# Fitting a helical minibinder to a DinB family protein

A tryptophan with an aspartate one helical turn away marks this site on a DinB family protein from Deinococci. Around it lie a hydrophobic patch, a cluster of histidines and several loops, one of them acidic.

Target sequence: MDTEAFYRYLTQARRQLWTTLRAMPDEALSQAVIPTEGARCIKDLVKHVAIVEDGWFRLDLLGQPLVLETFGGEPTSADAYWHHQDEPLESLLAYWEAVESDTLGRWPELMDVVSADRRVPVSEDRLETLSADEVIWHVMQHEVRHTAQVVQMIRLLGRQPPALDLVFLTAH

The starting binder has 76 residues in three helices: MTPEERERIAERLDALYEAARELHRQAPTGRERSIVLFRALRSLEYLGLTPEVLEAAQRRLEEIYAEVVAEIEAAQ

Co-folded model of the target and the binder:
């Protein structure tokens, strides 16, 4: 399975997740559910997943402005990693959908960056570098990992989590 | 966490704070300074921090950003 095929699986999984989240009480989405995760809630993880894709793909691979800037977000704050519990769910999902739409529309450009064999620093201190292909896989793996946390939070809140398994969403 | 791991994390945080401050000073526009903050906040996710340490580090990066902005405005 190549990167585009896996990304399109993620877009399907997102729809299952979004449907489940829309059916939940808004106050539940804002609750701190896992004590070892501090104040982190479902809304925080939803925004975090979207912002990480936005940043890595727009800034580091494509050389484009963040989609976040179009939605009135400020890269000058810890909003990407801090607190989103007071944001309406539909605002968070609209942002994520806009990030997805931009990513899909620019997928050929992402593949051009992969073909150019560009190296990308992992952090500001530049301890490690990644290929563009590895960045794309990192972002997708990062989403899977945090989606698993969200699924666990949904279960802890007493709700039925969505069916996200790759084999069931991609099988024909 | 071992004392050695804790010290290594503290050294990585100090290096990140110093790098962020210098990058903010070098940024030619307010937008590029905002991007420096965004990338610095992203870099914290790779350090395996507890939630309490992560939140403190996020606040420290925001303080550094605000300190450099104030420094630039005072020089104008």
């Amino acid at each position: 399975m190549d990167t585009e095929a896996f990304y399109r699986y993620l877009t399907q999984a997102r729809r299952q997740l979004w449907t489940t989240l829309r059916a939940m009480p808004d106050e539940a989405l804002s609750q701190a559910v896992i004590p070892t995760e501090g104040a982190r809630c479902i809304k925080d993880l939803v925004k975090h997943v979207a912002i990480v894709e936005d940043g890595w793909f727009r800034l580091d691979l494509l050389g484009q402005p963040l989609v976040l800037e179009t939605f009135g977000g400020e890269p000058t704050s810890a909003d990407a990693y801090w607190h989103h519990q007071d944001e309406p769910l539909e605002s968070l999902l609209a942002y994520w959908e806009a990030v997805e739409s931009d990513t899909l529309g620019r997928w050929p450009e992402l593949m051009d960056v992969v073909s150019a064999d560009r190296r990308v620093p992992v952090s500001e201190d530049r301890l490690e570098t990644l290929s563009a292909d590895e960045v794309i896989w990192h972002v997708m793996q990062h989403e899977v990992r945090h989606t698993a946390q969200v699924v666990q939070m949904i279960r802890l809140l007493g709700r039925q989590p969505p069916a996200l398994d790759l084999v069931f969403l991609t099988a024909h | 966490m071992t004392p050695e791991e804790r010290e290594r994390i503290a050294e990585r945080l100090d290096a990140l704070y110093e790098a962020a401050r210098e990058l903010h000073r070098q940024a030619p526009t307010g937008r590029e300074r905002s991007i420096v903050l965004f990338r610095a906040l992203r870099s914290l996710e790779y350090l395996g921090l507890t939630p309490e340490v992560l939140e403190a580090a996020q606040r420290r990066l925001e303080e550094i950003y605000a300190e450099v902005v104030a420094e630039i405005e005072a020089a104008q």

All structures and outcomes here are computed, and none has been confirmed by experiment. Each design makes changes to the parent, meaning the best binder so far.

## The central helix and its neighbours

Is R42M predicted to strengthen binding to the target?

Result: No, predicted binding gets weaker. The binder's R42, on helix 2, rests against target W56 and forms a salt bridge with D60. Methionine lies against target G55, W56 and Y81 but cannot pair with an acid, which probably explains the loss.

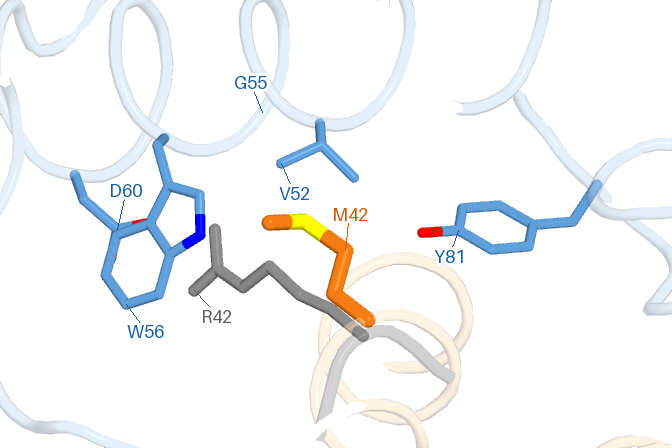
R42M beside target G55, W56, D60 and Y81, with the old side chain gray, the new one orange and target residues blue. Dashes in these pictures mark polar contacts in a single prediction; only those that persist from model to model count as bonds in the text.

Is E45K/R59E/E62D expected to improve on the parent?

Result: No, it is a large step backward, and the model finds no convincing placement for the binder. In the parent, E45 on helix 2 only grazes target H48 and Y81. On helix 3, R59 has no lasting partner, while E62 lies against target S77 and A78 and hydrogen-bonds to the A78 backbone. Two charges reverse and one side chain shortens together, so no single change can be blamed.

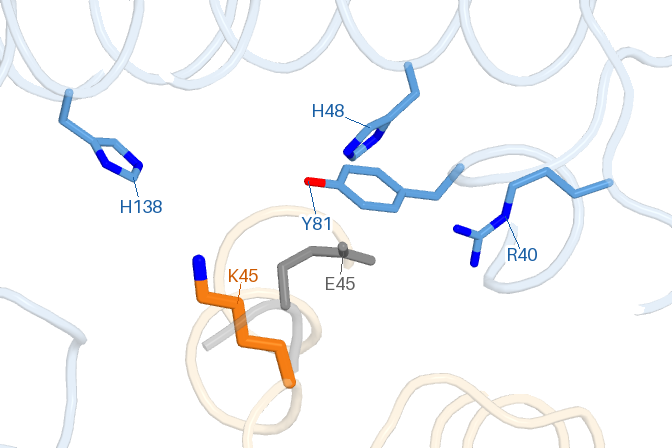
E45K with target R40, H48, Y81 and H138.

Does E18R compromise predicted binding?

Result: No, it roughly matches the parent. Neither side chain at this helix 1 position makes steady contact with the target, which may be why reversing the charge matters so little. The change is not kept.

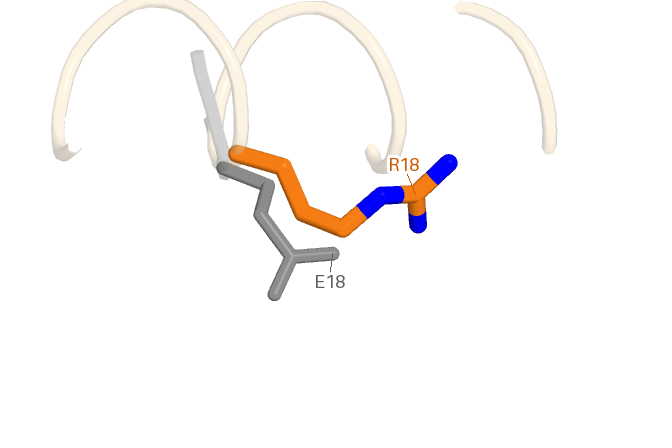
E18R, with no target residue near enough to draw.

Does R31F strengthen binding in the model?

Result: No, predicted binding weakens. The binder's R31, on helix 2, forms a salt bridge with target E69. Phenylalanine still touches E69, but a nonpolar ring is probably a poor substitute for an opposite charge.

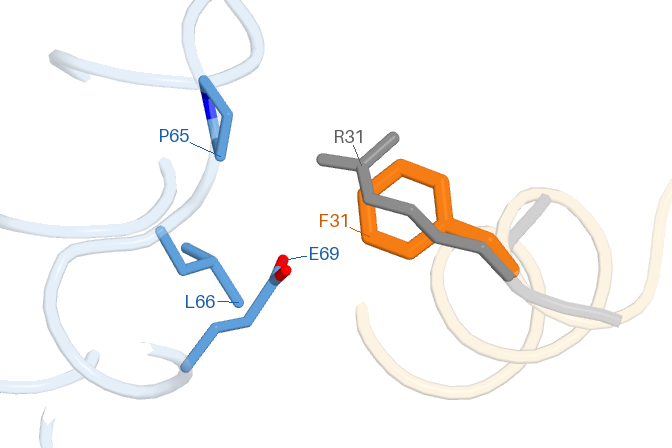
R31F near target P65, L66 and E69.

Would R42H/E62P/Y65F be a predicted improvement?

Result: No, it falls far behind, with no reliable bound arrangement. Histidine is shorter than arginine and usually neutral, so it is unlikely to preserve the salt bridge to target D60. On helix 3, proline removes the side chain that bonds to target A78 and may distort the helix, while Y65, which only brushes target T76, loses its hydroxyl. Their separate effects are unknown.

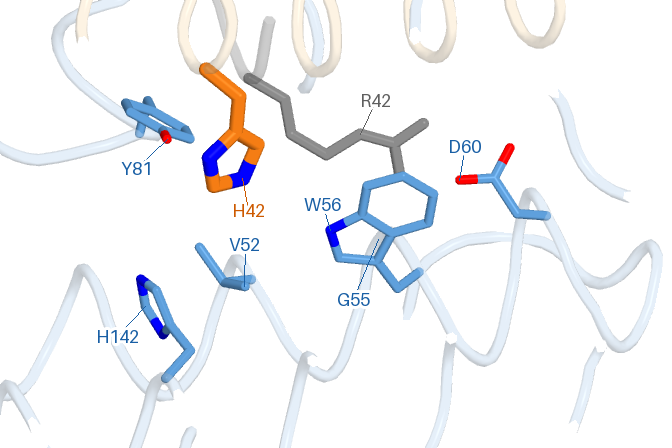
R42H among target V52, G55, W56, D60, Y81 and H142.

## Along the target's loops

Does L23K/L37Q/S43D compromise the modelled binding?

Result: No, it is an improvement, and this design becomes the parent. On helix 1, L23 simply leans on target E124, whereas lysine adds a salt bridge and a hydrogen bond to its backbone. On helix 2, Q37 keeps the leucine's contact with target T76 and also bonds to its backbone. D43 stays against target S123 and gains a bond to the E124 backbone, despite the like charge of D125 nearby. The binder's E62 loses some contact with target S77 and A78.

Loops often leave backbone groups free for hydrogen bonding, so polar side chains plausibly suit them better than leucine does. The credit belongs to the changes as a set.

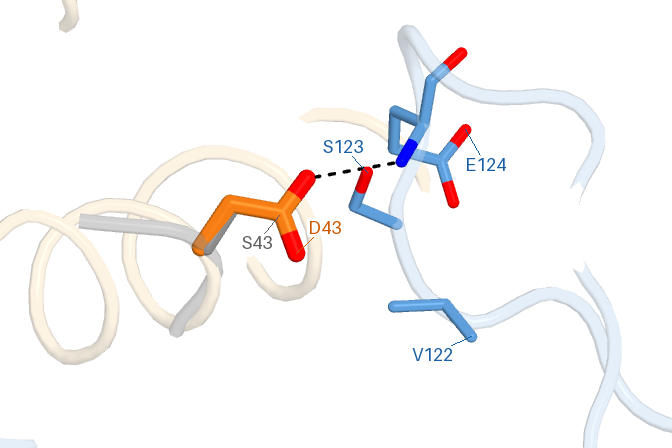
S43D beside target V122, S123 and E124.

Is L41F/E55R/E62D predicted to tighten binding?

Result: No, predicted binding stays about the same, so the parent stands. On helix 2, F41 keeps the leucine's contacts with target S77, A78 and Y81 and adds W82. On helix 3, R55 replaces a glutamate that has no steady partner, pairing with target D79 and hydrogen-bonding to H83. D62 preserves the bond to the target's A78 backbone. Elsewhere, the binder's K23 loses its backbone bond to target E124, and R42 loses touch with target Y81. Gains and losses may cancel.

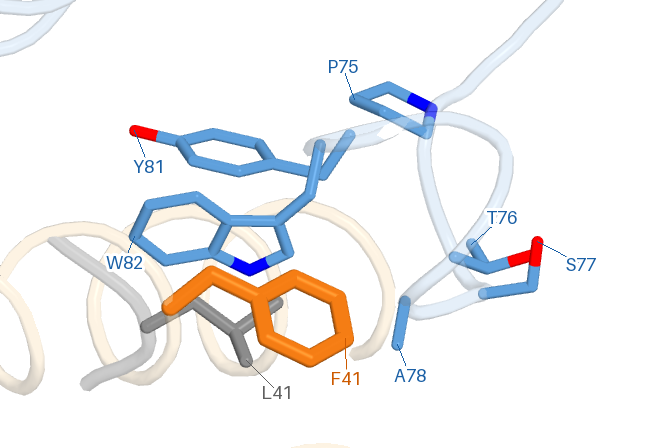
L41F beside target T76, S77, A78, Y81 and W82.

Is A20V expected to be an improvement on the parent?

Result: Yes, and it is carried forward as the new parent. Alanine at this helix 1 position makes no steady contact, and valine only just reaches target E124. Farther away, the binder's E45 gains contact with target H142. Valine may subtly adjust how the helices sit, but its own contact explains little.

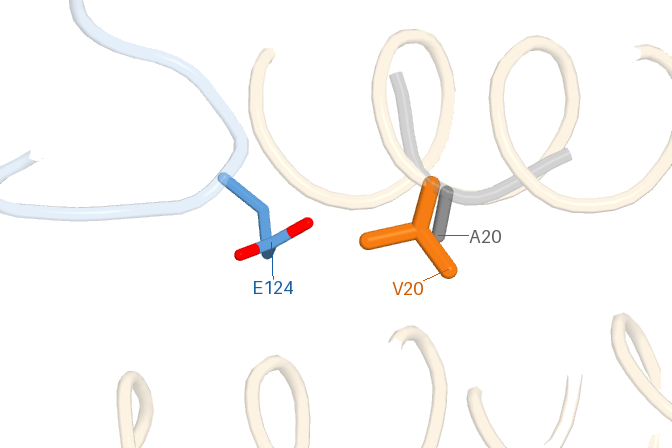
A20V near target E124.

Does V20Y compromise predicted binding?

Result: Yes, it does. Tyrosine presses more fully against target E124, and the binder's R39 gains a salt bridge to that residue. However, the binder's A19 loses contact with target D125, and its E45 with target H142. The large ring may nudge the binder out of its fit, so more contact at one spot need not help overall.

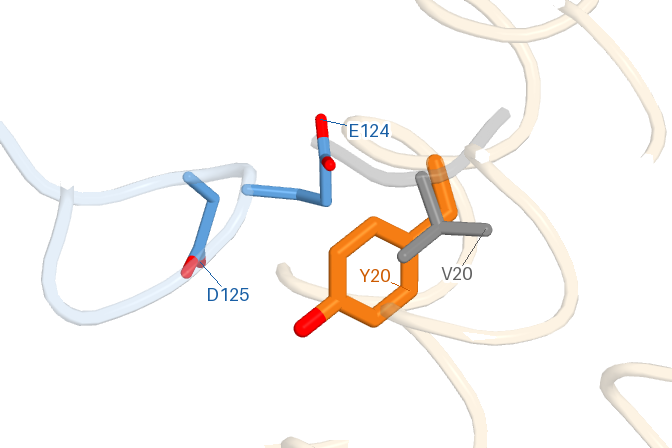
V20Y near target E124 and D125.

## Across the middle of the site

Does R42E strengthen the computed binding?

Result: No, predicted binding gets much weaker. The parent's arginine lies against target W56 and Y81 and pairs with D60, whereas glutamate holds no steady contact. The binder shifts, and its I35 and Q37 leave target L59 and T76. Repulsion from target D60 is a likely contributor.

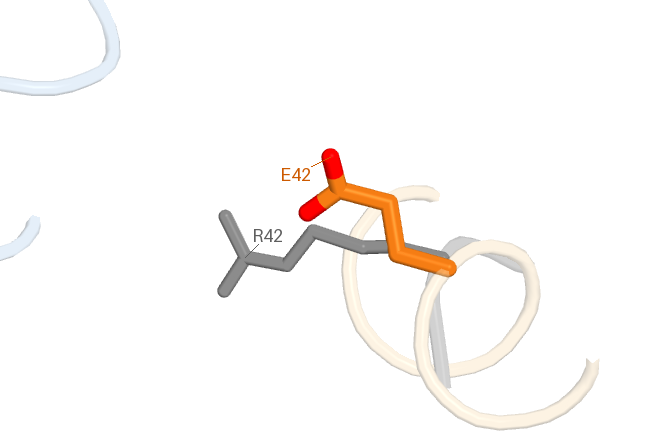
R42E with the old binder laid onto the new pose, and no target residue close enough to show.

Is V36I/E45D/L54M predicted to improve on the parent?

Result: No, it is a step backward. In this parent, E45 hydrogen-bonds to target H48, H142 and H146, forms a salt bridge with R145 and touches W82. Aspartate has the same charge but less reach, and keeps only H48. On helix 3, M54 gives up the leucine's contact with target W82 and merely grazes target R40. Position 36, on helix 2, skims target E124 either way. The lost polar network is a plausible cause, though this design does not isolate it.

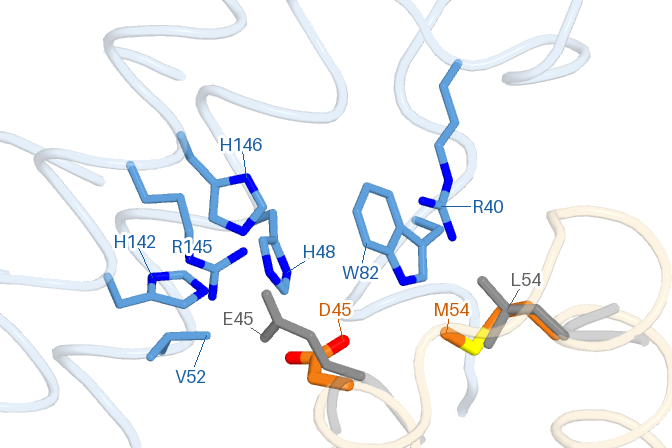
E45D and L54M with target R40, H48, W82, H142, R145 and H146.

Does R42K compromise binding in the model?

Result: Yes, severely. Lysine keeps the positive charge and still lies against target W56 and Y81, yet the salt bridge to D60 disappears. The binder's E45 also loses its close fit against target H142. Charge alone appears insufficient: arginine's longer reach and flat, hydrogen-bonding tip probably let it serve the rings and the acid together. The contacts do not explain why lysine costs more than methionine did in the earlier parent.

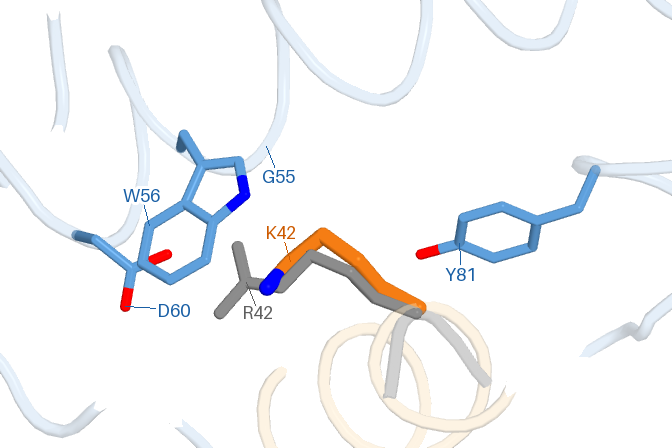
R42K beside target G55, W56, D60 and Y81.

Is I35V/L41F/D43E expected to strengthen binding?

Result: No, predicted binding gets weaker. All three changes lie on helix 2. The smaller V35 still meets target L59. F41 keeps target A78 and Y81 and adds T76 and S77, but loses the backbone hydrogen bond to W82. E43 adds a hydrogen bond to target S123 while remaining close to the negative E124 and D125. Elsewhere, the binder's R42 and E45 lose packing against target Y81 and H142, respectively. A disturbed central fit may outweigh the gains, but the cause cannot be assigned to one change.

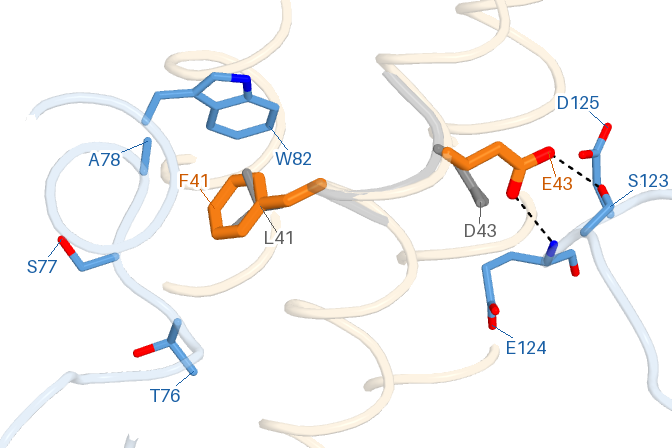
L41F and D43E with target T76, S77, A78, S123, E124 and D125.

Would V20H/F38K/E45N be an improvement in the prediction?

Result: No, it is far worse, and the binder shifts position. The parent's F38, on helix 2, nestles among target I51, G55, L59, L66, P75 and Y81. Lysine leaves most of this hydrophobic patch and pairs with target E69 and E74. N45 trades the histidine cluster for target A78, and the binder's H20 has no steady partner. Burying a charge is costly, so F38K is a reasonable suspect, but the loss of E45 may matter too.

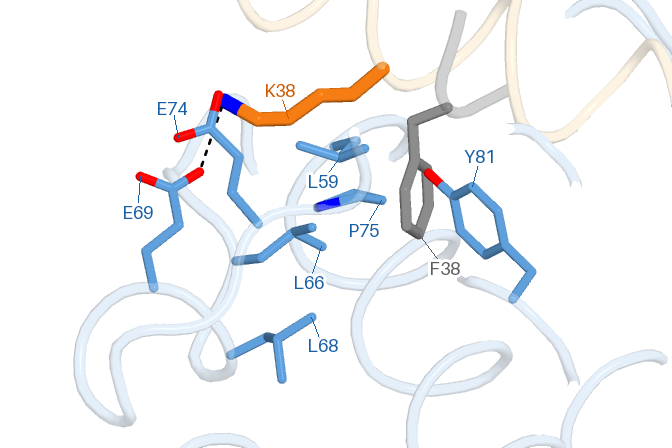
F38K with target L59, L66, E69, E74, P75 and Y81.

## Around the A78 turn and the histidine cluster

Does E62H compromise the predicted binding?

Result: Yes, it does. Histidine on helix 3 keeps the glutamate's bond to the target's A78 backbone, adds one to the T76 backbone and touches S77. These local contacts do not explain the decline, although the binder's E45 again loses packing against target H142.

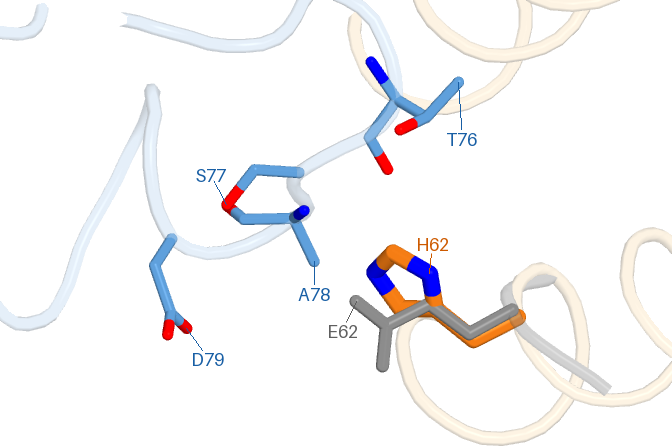
E62H beside target T76, S77, A78 and D79.

Is E45Q predicted to strengthen binding?

Result: No, predicted binding weakens. Glutamine is about the size of glutamate but has no charge. It keeps the hydrogen bond to target H48 and lies against Y81 and W82, but loses H142, H146 and the salt bridge to R145. Together with the design containing E45D, this suggests that the position needs both charge and length.

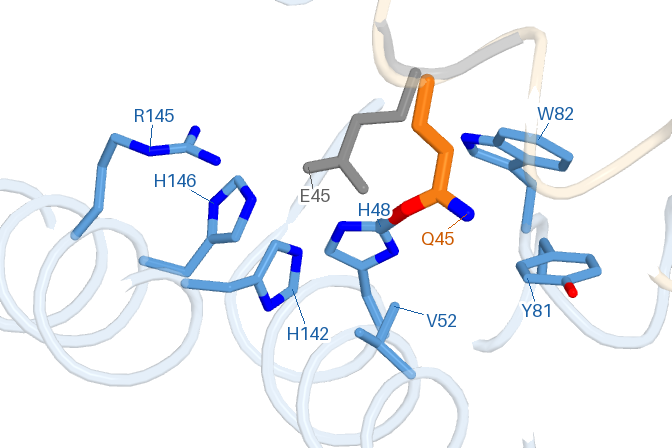
E45Q among target H48, Y81, W82, H142, R145 and H146.

## What this target wants

The best design carries A20V/L23K/L37Q/S43D. Its modelled interface is confident, and it is predicted to bind far better than the starting binder.

Its sequence: MTPEERERIAERLDALYEAVREKHRQAPTGRERSIVQFRALRDLEYLGLTPEVLEAAQRRLEEIYAEVVAEIEAAQ

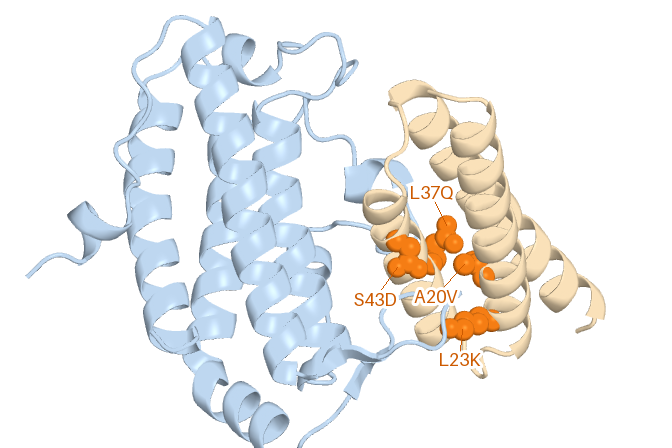
The final complex, with the target pale blue, the binder pale orange and side chains that differ from the start shown as orange spheres.

The predictions favor an interface built on the binder's helix 2. They prefer arginine at 42, spanning target W56, Y81 and D60, and glutamate at 45, reaching the target's histidines and R145. R31 supplies a positive partner for target E69. F38 fills the hydrophobic patch, although it is only replaced alongside other changes.

At the edges, the predictions favor K23, Q37 and D43 as a set, offering polar partners to the target's loops. Binder position 20 does better with valine than with alanine or tyrosine, and position 62 with glutamate than with histidine.

They argue against replacing R42, even with lysine, against neutralizing E45 or R31, and more tentatively against shortening E45 or putting a charge at 38. Extra contacts at the rim bring no predicted gain in the designs where the central helix loses some of its fit.